# Antibody recognition of a DUF2442 domain protein

The target was a DUF2442 domain-containing protein from Acidimicrobiales. Its site combined a largely helical stretch from G41 to T54 with loop and strand residues around Q67 to L71, offering hydrophobic side chains (V42, F51, L71) beside polar and charged ones (D48, S50, R53).

Target sequence: MDASRPPQAVEVQARQPFKLWIRFDDGVSGIVDLAEWSTRGVFTAWSDVSFFRTAHVRPYGAIAWGQDDALELDPTSMYMDLTGKSFEDLHPKPWPDLVS

Starting antibody Fv: VH: QVQLQQSDAELVKPGASVKISCKASGYTFVDSLVHWVKQKPEQGLEWIGYILPFKDSAKYNEKFKGKATLTADKSSSTAYMQLNSLTSEDSAVYFCKMNPFGYWGQGTTLTVSS VL: DIVMTQSQKFMSTSLGNRVSVTCKASQNVDDIVAWFQQKPGQSPKTLIYSASTRLSGVPDRFTGSGSGTDFTLTINNVQSEDLAEYFCQQNYDYPRTFGGGTKLEIK

In silico complex, binder last:
């Protein structure tokens, strides 16, 4: 048994303005503010509220929007924001230091 | 600033197809939804659907599935709506629209005349 | 589909008056309602989104209010250039739907 994979998103709800409530499979949940992204590139599509409300979780935990999952985000950065954990905290090395 | 320029008015016969264009002058074309709206004279507005040019991803109002086909050409910043099997009920003004700033095209009048 | 109902098809008023255009949604749409103005022969113009937020460049005499199912566009100090048809629209869910419109006549 190996628990080295990062936690996965299991539920998401769109909140106004440009916010998501997210729950992860380890029980962590919270509100993430995406307003900073909403004027950048393809995420300007979020200004259409009915489109932003299509937010949902894909089978492997990506968050997607649109009929055909036209926009996707990996929620790892959101998890780090909610918990204060770093990338290294989520991807620990499997080998202990045996010579020290 | 985004400007939406639509193709000229069309006069067509029943049973034909037409392709209406909506050219965006601005960098946001691939990044934003392009919506299409139908307005019959002296009547309300109907939402036809949208296209997101980034993924060539469209969503349709069920009433217009099979009637309308939405496409986009990213290299020319142009969205297209093809209307098939035209009847007199398709005679209307058709608008393209981009959010978030409420940009509307000038409209394209379609007349289907027997 | 969410039905947006504008029960007033016509309204007539005089310059300087206040008028209120109403719109009722068939279900809760939170505050996710926009108002459009369409002058004769022109494309629609967005006035208000999120029920009460004016778009840049829209005069202060246009105000929006409401949440849930009942929405109002109020035009204070009506001007001659306000001769138009006014539509509400919900952007809460698909398909996006519009009210039937209210034509404002100015005596």
């Amino acid at each position: 048994m190996d628990a080295s994979r990062p936690p996965q998103a299991v539920e998401v709800q769109a909140r106004q303005p440009f916010k998501l409530w997210i729950r992860f499979d380890d029980g962590v949940s919270g509100i993430v503010d995406l307003a900073e992204w909403s004027t950048r590139g393809v995420f300007t599509a979020w200004s259409d509220v009915s489109f932003f409300r299509t937010a949902h979780v894909r089978p492997y935990g990506a968050i997607a929007w649109g009929q055909d999952d036209a926009l996707e985000l990996d929620p790892t950065s959101m998890y780090m924001d909610l918990t204060g954990k770093s990338f290294e905290d989520l991807h620990p090395k499997p080998w202990p230091d045996l010579v020290s | 600033q985004v400007q939406l320029q639509q193709s000229d008015a069309e006069l067509v016969k029943p049973g034909a197809s037409v392709k209406i264009s909506c050219k965006a002058s601005g960098y946001t074309f691939v990044d934003s939804l392009v919506h299409w709206v139908k307005q019959k004279p002296e009547q309300g507005l109907e939402w036809i659907g949208y296209i997101l040019p980034f993924k060539d991803s469209a969503k349709y109002n069920e009433k217009f599935k099979g009637k309308a086909t939405l496409t986009a050409d990213k290299s020319s910043s142009t969205a297209y709506m093809q209307l098939n099997s035209l009847t007199s009920e398709d005679s209307a003004v058709y608008f393209c629209k981009m959010n978030p700033f409420g940009y509307w095209g000038q409209g394209t009048t379609l007349t289907v005349s027997s | 589909d969410i039905v947006m109902t504008q029960s007033q098809k016509f309204m007539s008023t005089s310059l300087g008056n206040r008028v209120s255009v109403t719109c009722k949604a068939s279900q809760n749409v939170d505050d996710i309602v926009a108002w459009f103005q369409q002058k004769p022969g022109q494309s629609p113009k967005t006035l208000i989104y999120s029920a009460s937020t004016r778009l840049s460049g829209v005069p202060d005499r246009f105000t929006g209010s409401g949440s849930g199912t009942d929405f109002t566009l109020t035009i204070n100090n009506v001007q001659s250039e306000d001769l138009a048809e006014y539509f509400c629209q919900q952007n809460y869910d698909y398909p996006r739907t519009f009210g039937g419109g209210t034509k404002l006549e100015i005596k």

Residues are numbered sequentially along each chain. Structures and binding effects were all evaluated by computer rather than measured. Each step was compared with the working design, the best so far.

## Step 1: heavy L to V at position 33 and H to Y at 35; light N to S at 91

Computed binding went down. Heavy L33 had rested against target D48 and F51, while heavy H35 and light N91 hydrogen-bonded to D48. The variant could not be placed reliably, but resizing these side chains may have disturbed the fit around that carboxylate.

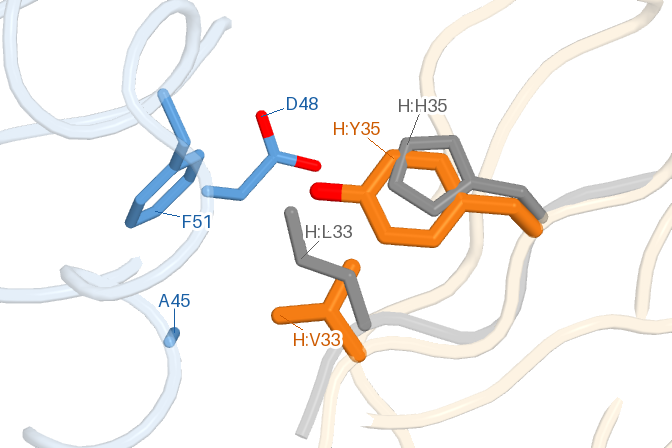
Heavy L to V at 33 and H to Y at 35 are overlaid on the earlier pose near target D48 and F51, with old side chains gray, new ones orange and target residues blue. Throughout, dashed lines are the polar contacts of just the one model drawn; the description keeps to bonds found in a majority of the models.

## Step 2: heavy S to M at position 57 and N to Q at 99; light R to K at 96

The predicted effect was negative. Heavy N99 had hydrogen-bonded to target D48, light R96 had formed a salt bridge with it, and heavy S57 had grazed D68 and A70. The pose became uncertain; even conservative replacements can misalign polar groups.

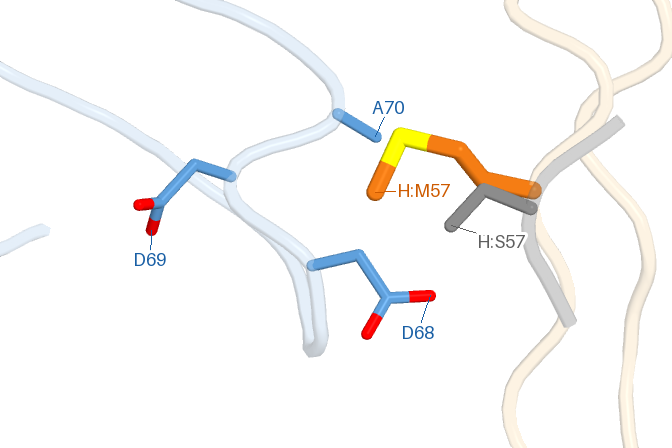
Heavy S to M at 57 is overlaid on the earlier pose beside target D68, D69 and A70.

## Step 3: heavy L to N at position 33, K to L at 59 and P to T at 100

These edits were predicted to be deleterious. Polar side chains replaced heavy L33, against target F51, and heavy P100, against S47, while leucine could not supply heavy K59's hydrogen bond to Q67. Without a dependable pose, the cause remained open.

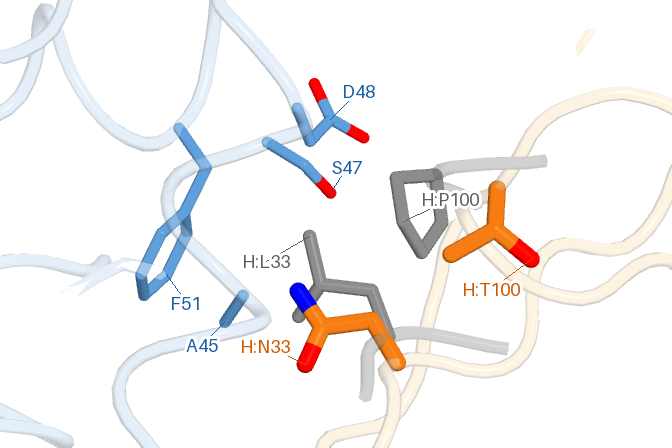
Heavy L to N at 33 and P to T at 100 are overlaid on the earlier pose near target S47, D48 and F51.

## Step 4: heavy P to Y at position 100; light I to A at 32 and D to L at 93

Computed binding fell. Tyrosine may have crowded target S47, and alanine offered less surface than light I32 had presented to Q16 and V49. Light D93 had only brushed S50. No reliable structure emerged to test these ideas.

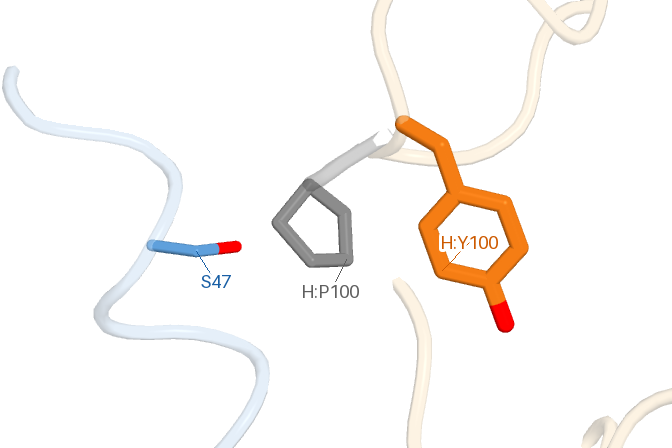
Heavy P to Y at 100 is overlaid on the earlier pose beside target S47.

## Step 5: heavy Y to K at position 50, L to D at 52 and K to M at 55

The prediction was negative, with no settled pose. These CDR-H2 residues had lain against target F51, L71 and A70, respectively. Introducing charges beside F51 and L71 plausibly carried a desolvation cost.

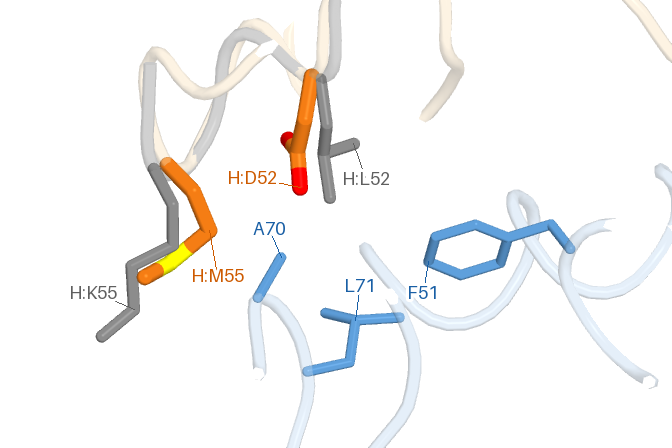
Heavy L to D at 52 and K to M at 55 are overlaid on the earlier pose near target F51, A70 and L71.

## Step 6: heavy V to M at position 30 and D to H at 31; light D to Y at 93

This combination was predicted to be deleterious. Heavy V30 and light D93 had made little contact, but heavy D31 had sat against target G41 and V42, where a ring might fit poorly. The variant's placement was too doubtful to tell.

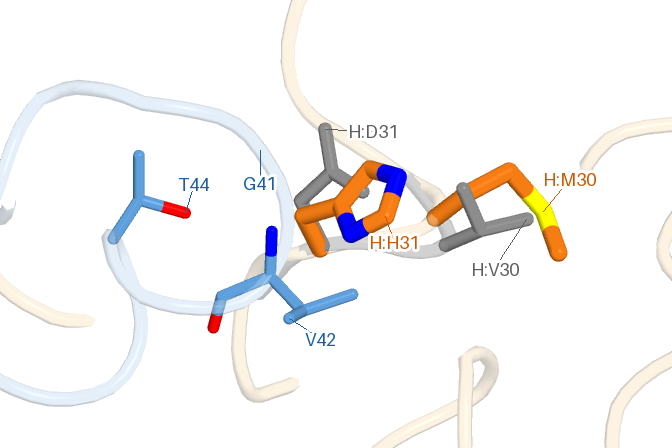
Heavy V to M at 30 and D to H at 31 are overlaid on the earlier pose near target G41, V42 and T44.

## Step 7: heavy D to Y at position 31 and K to R at 55; light I to S at 32

Computed binding went down, and the pose was unresolved. Heavy 31 again received a ring, heavy 55 grew bulkier beside target A70, and light 32 shrank beside V49. Any of these could have contributed, and the starting antibody remained the working design.

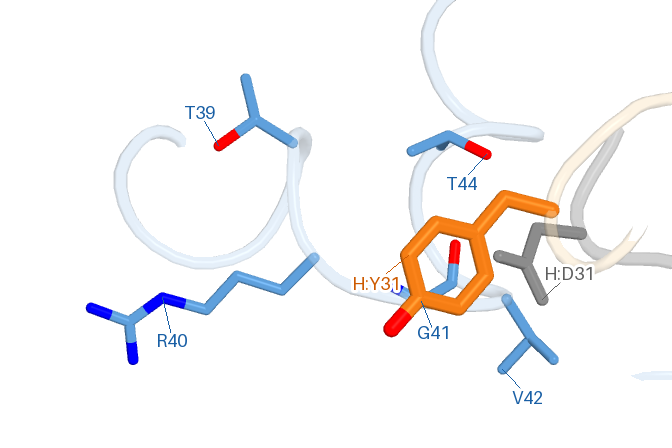
Heavy D to Y at 31 is overlaid on the earlier pose near target R40, G41 and V42.

## Step 8: heavy V to T at position 30, S to H at 32, L to F at 52 and F to Y at 54

The predicted effect was strongly positive, and this became the working design. Where heavy L52 had met only target L71, F52 reached A45, F51 and A70. Heavy Y54 kept V42 but left L71, heavy T30 and H32 made glancing contacts, and heavy D31 gained a main-chain hydrogen bond with A45. Better filling of the hydrophobic patch by phenylalanine was a likely contributor, although no edit was tested alone.

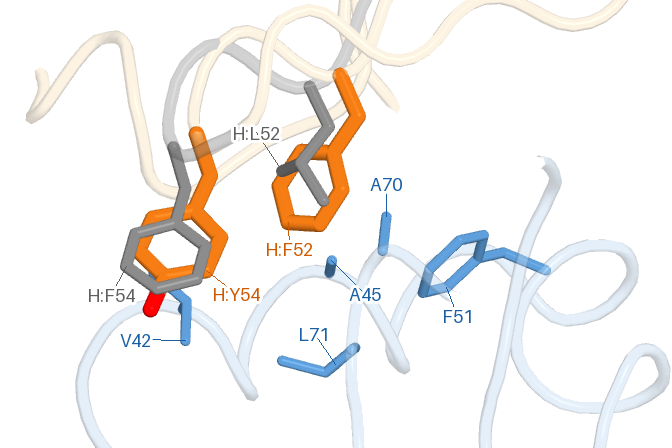
Heavy L to F at 52 and F to Y at 54 are shown with target V42, A45, F51, A70 and L71.

## Step 9: heavy D to N at position 31 and A to T at 58; light N to Q at 91

Computed binding went up, and the edits were kept. Unlike aspartate, asparagine carries a side-chain hydrogen-bond donor, and heavy N31 bonded to the backbone of target G41 and V42, though the bond to T44 disappeared. Heavy T58 only skimmed Q67 and D68. Light Q91 retained just its backbone-to-backbone bond with S50, and light I32 lost Q16. With gains and losses mixed, the source of the benefit was unclear.

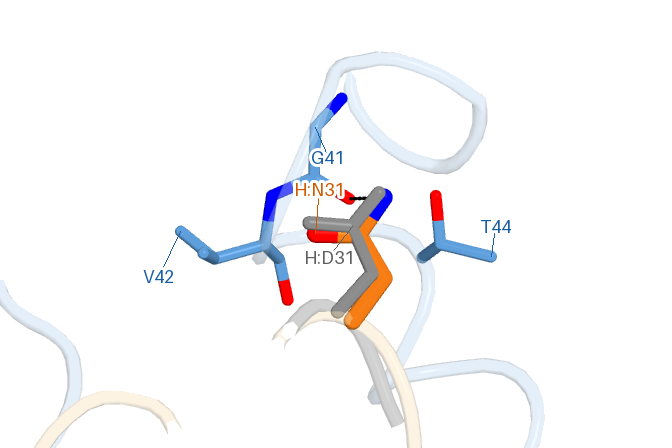
Heavy D to N at 31 is shown with target G41, V42 and T44.

## Step 10: heavy L to I at position 33 and Y to D at 54; light Y to N at 92

These edits were predicted to be strongly deleterious. Heavy Y54 had by then covered both target V42 and L71, and light Y92 had rested on and hydrogen-bonded to R53. Losing both rings, and altering the branching at heavy 33 beside F51, may have undermined packing, but no trustworthy pose was obtained.

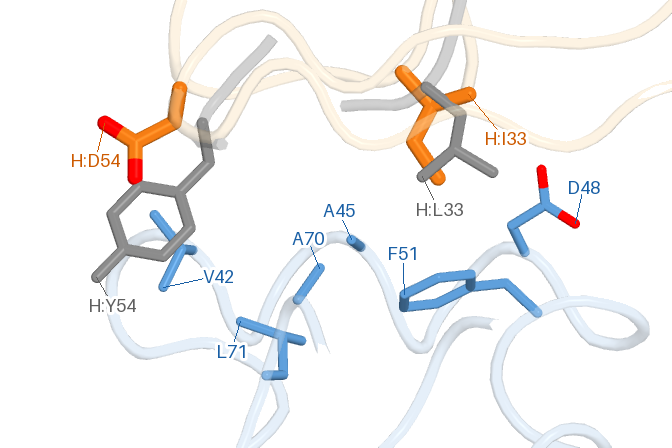
Heavy L to I at 33 and Y to D at 54 are overlaid on the earlier pose near target V42, F51 and L71.

## Step 11: heavy K to H at position 59; light D to Y at 93 and Y to D at 94

The predicted effect was negative. Heavy H59 preserved the hydrogen bond to target Q67, but light Y93 traded a salt bridge with R53 for packing. Light D94 still bonded to S50 while giving up F51 and T54, and light Q91 lost its backbone bond to S50. Moving the acid from 93 to 94 may have suited this surface poorly.

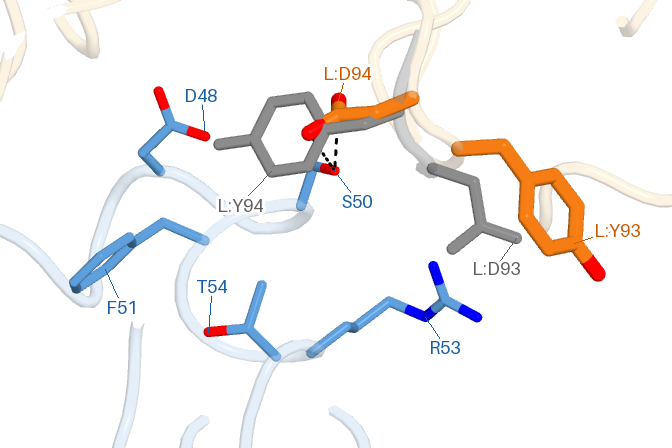
Light D to Y at 93 and Y to D at 94 are shown with target S50, F51, R53 and T54.

## Step 12: light I to T at position 32, Y to W at 92 and R to Q at 96

This set was predicted to be beneficial and was carried forward. The larger ring of light W92 spanned target V49 and R53, while light T32 stayed against V49. Light Q96 exchanged the salt bridge with D48 for a hydrogen bond and kept S50. Light 91, 92 and 93 gained backbone hydrogen bonds to S50 as light Y94 lost its own bond there, suggesting that CDR-L3 sat more snugly.

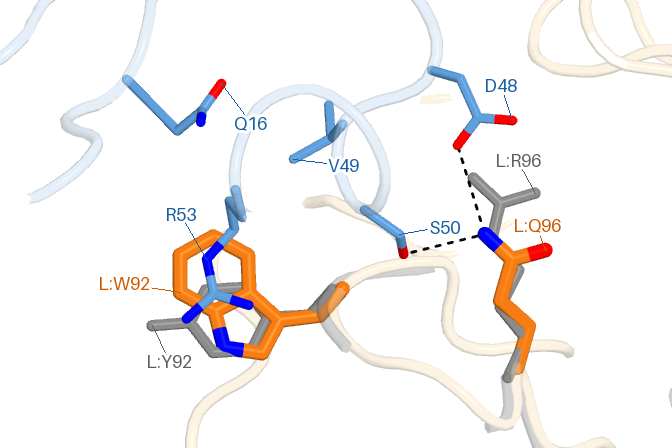
Light Y to W at 92 and R to Q at 96 are shown with target D48, V49, S50 and R53.

## Step 13: heavy N to D at position 31; light D to E at 31 and Y to T at 94

The prediction was neutral, so the working design stood. Heavy D31 kept bonds to target V42 and A45 but not G41, and light 31 still had no steady contact. Light T94 let go of F51, and several backbone bonds to S50 vanished. The contacts did not explain this tolerance, which cautioned against treating heavy N31 or light Y94 as essential.

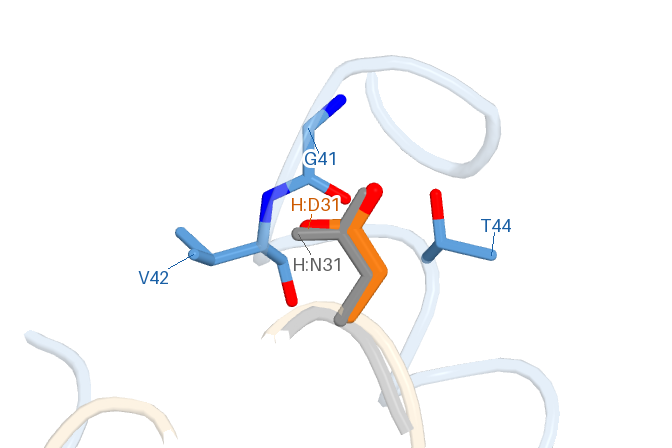
Heavy N to D at 31 is shown with target G41, V42 and T44.

## Step 14: heavy L to W at position 33, K to Y at 59 and P to S at 100; light Q to H at 96

Computed binding dropped sharply. Heavy W33 added contact with target A45, but heavy N31 lost its bonds to G41, V42 and A45, perhaps displaced by the bulky ring. Heavy Y59 and light H96 lost the hydrogen bonds to Q67 and D48, respectively, and heavy S100 hardly reached S47.

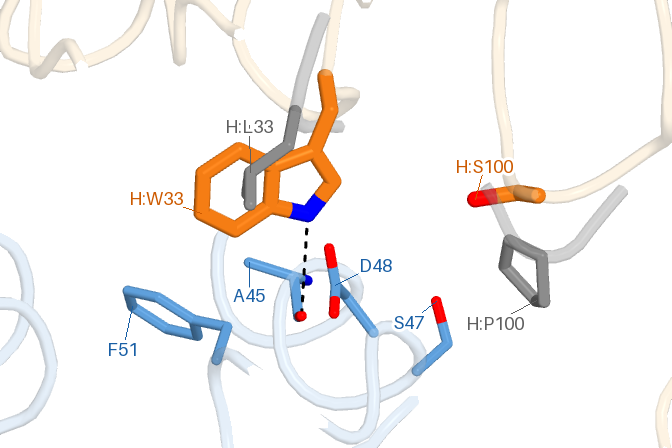
Heavy L to W at 33 and P to S at 100 are shown with target A45, S47, D48 and F51.

## Step 15: heavy L to F at position 33 and Y to F at 54; light Y to P at 94

The predicted effect was strongly negative. Heavy F54 kept target V42 and L71, and heavy F33 added A45. However, heavy Y50 and light P94 lost F51, heavy F52 lost V42, and light Q91 lost a bond to S50. A ring at heavy 33 may have crowded its neighbours, or proline may have distorted CDR-L3.

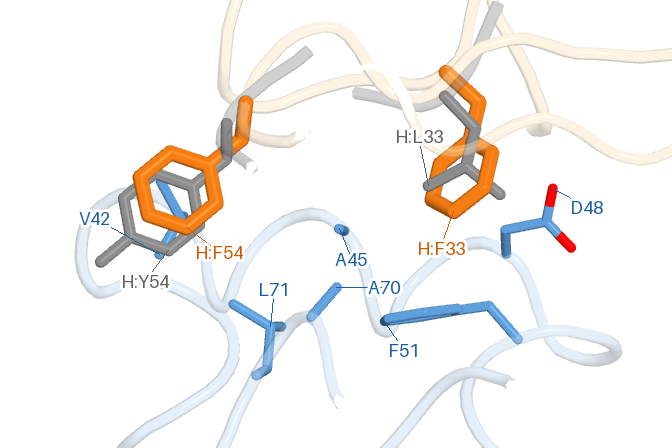
Heavy L to F at 33 and Y to F at 54 are shown with target V42, A45, F51 and L71.

## The resulting design

The best design came from step 12 and combined the edits of steps 8, 9 and 12. Its interface was confidently modelled, and its predicted binding was far better than at the start.

Final sequence: VH: QVQLQQSDAELVKPGASVKISCKASGYTFTNHLVHWVKQKPEQGLEWIGYIFPYKDSTKYNEKFKGKATLTADKSSSTAYMQLNSLTSEDSAVYFCKMNPFGYWGQGTTLTVSS VL: DIVMTQSQKFMSTSLGNRVSVTCKASQNVDDTVAWFQQKPGQSPKTLIYSASTRLSGVPDRFTGSGSGTDFTLTINNVQSEDLAEYFCQQQWDYPQTFGGGTKLEIK

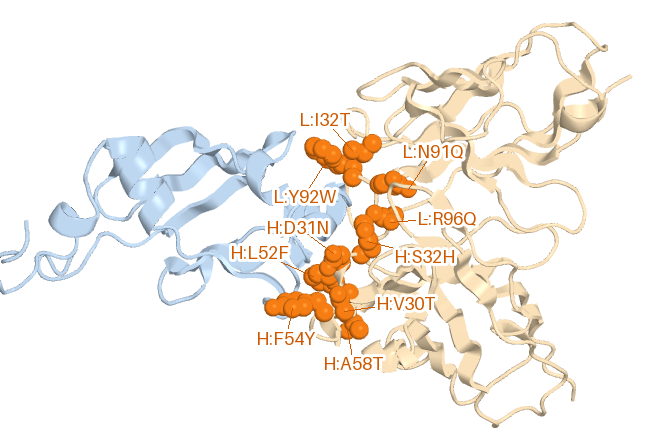
The final complex is shown with the target pale blue, the antibody pale orange and the changed side chains as orange spheres.

## What the target wanted

The predictions favored hydrophobic cover for target V42, F51 and L71, supplied by aromatic residues at heavy 50, 52 and 54 and leucine at heavy 33. Every variant replacing that leucine fared worse, though always alongside other edits.

Around this patch, they favored asparagine or aspartate at heavy 31, hydrogen-bond donors for target D48 at heavy 35 and light 96, lysine at heavy 59 for Q67, and proline at heavy 100 against S47. In CDR-L3, the preferred arrangement placed tryptophan at light 92 across target V49 and R53, aspartate at light 93 beside R53, and the backbone against S50.

Rings at heavy 31 or 33, charges at heavy 50, 52 or 54, and loss of the acid at light 93 appeared only in designs with poorer predicted binding, making them the changes to avoid.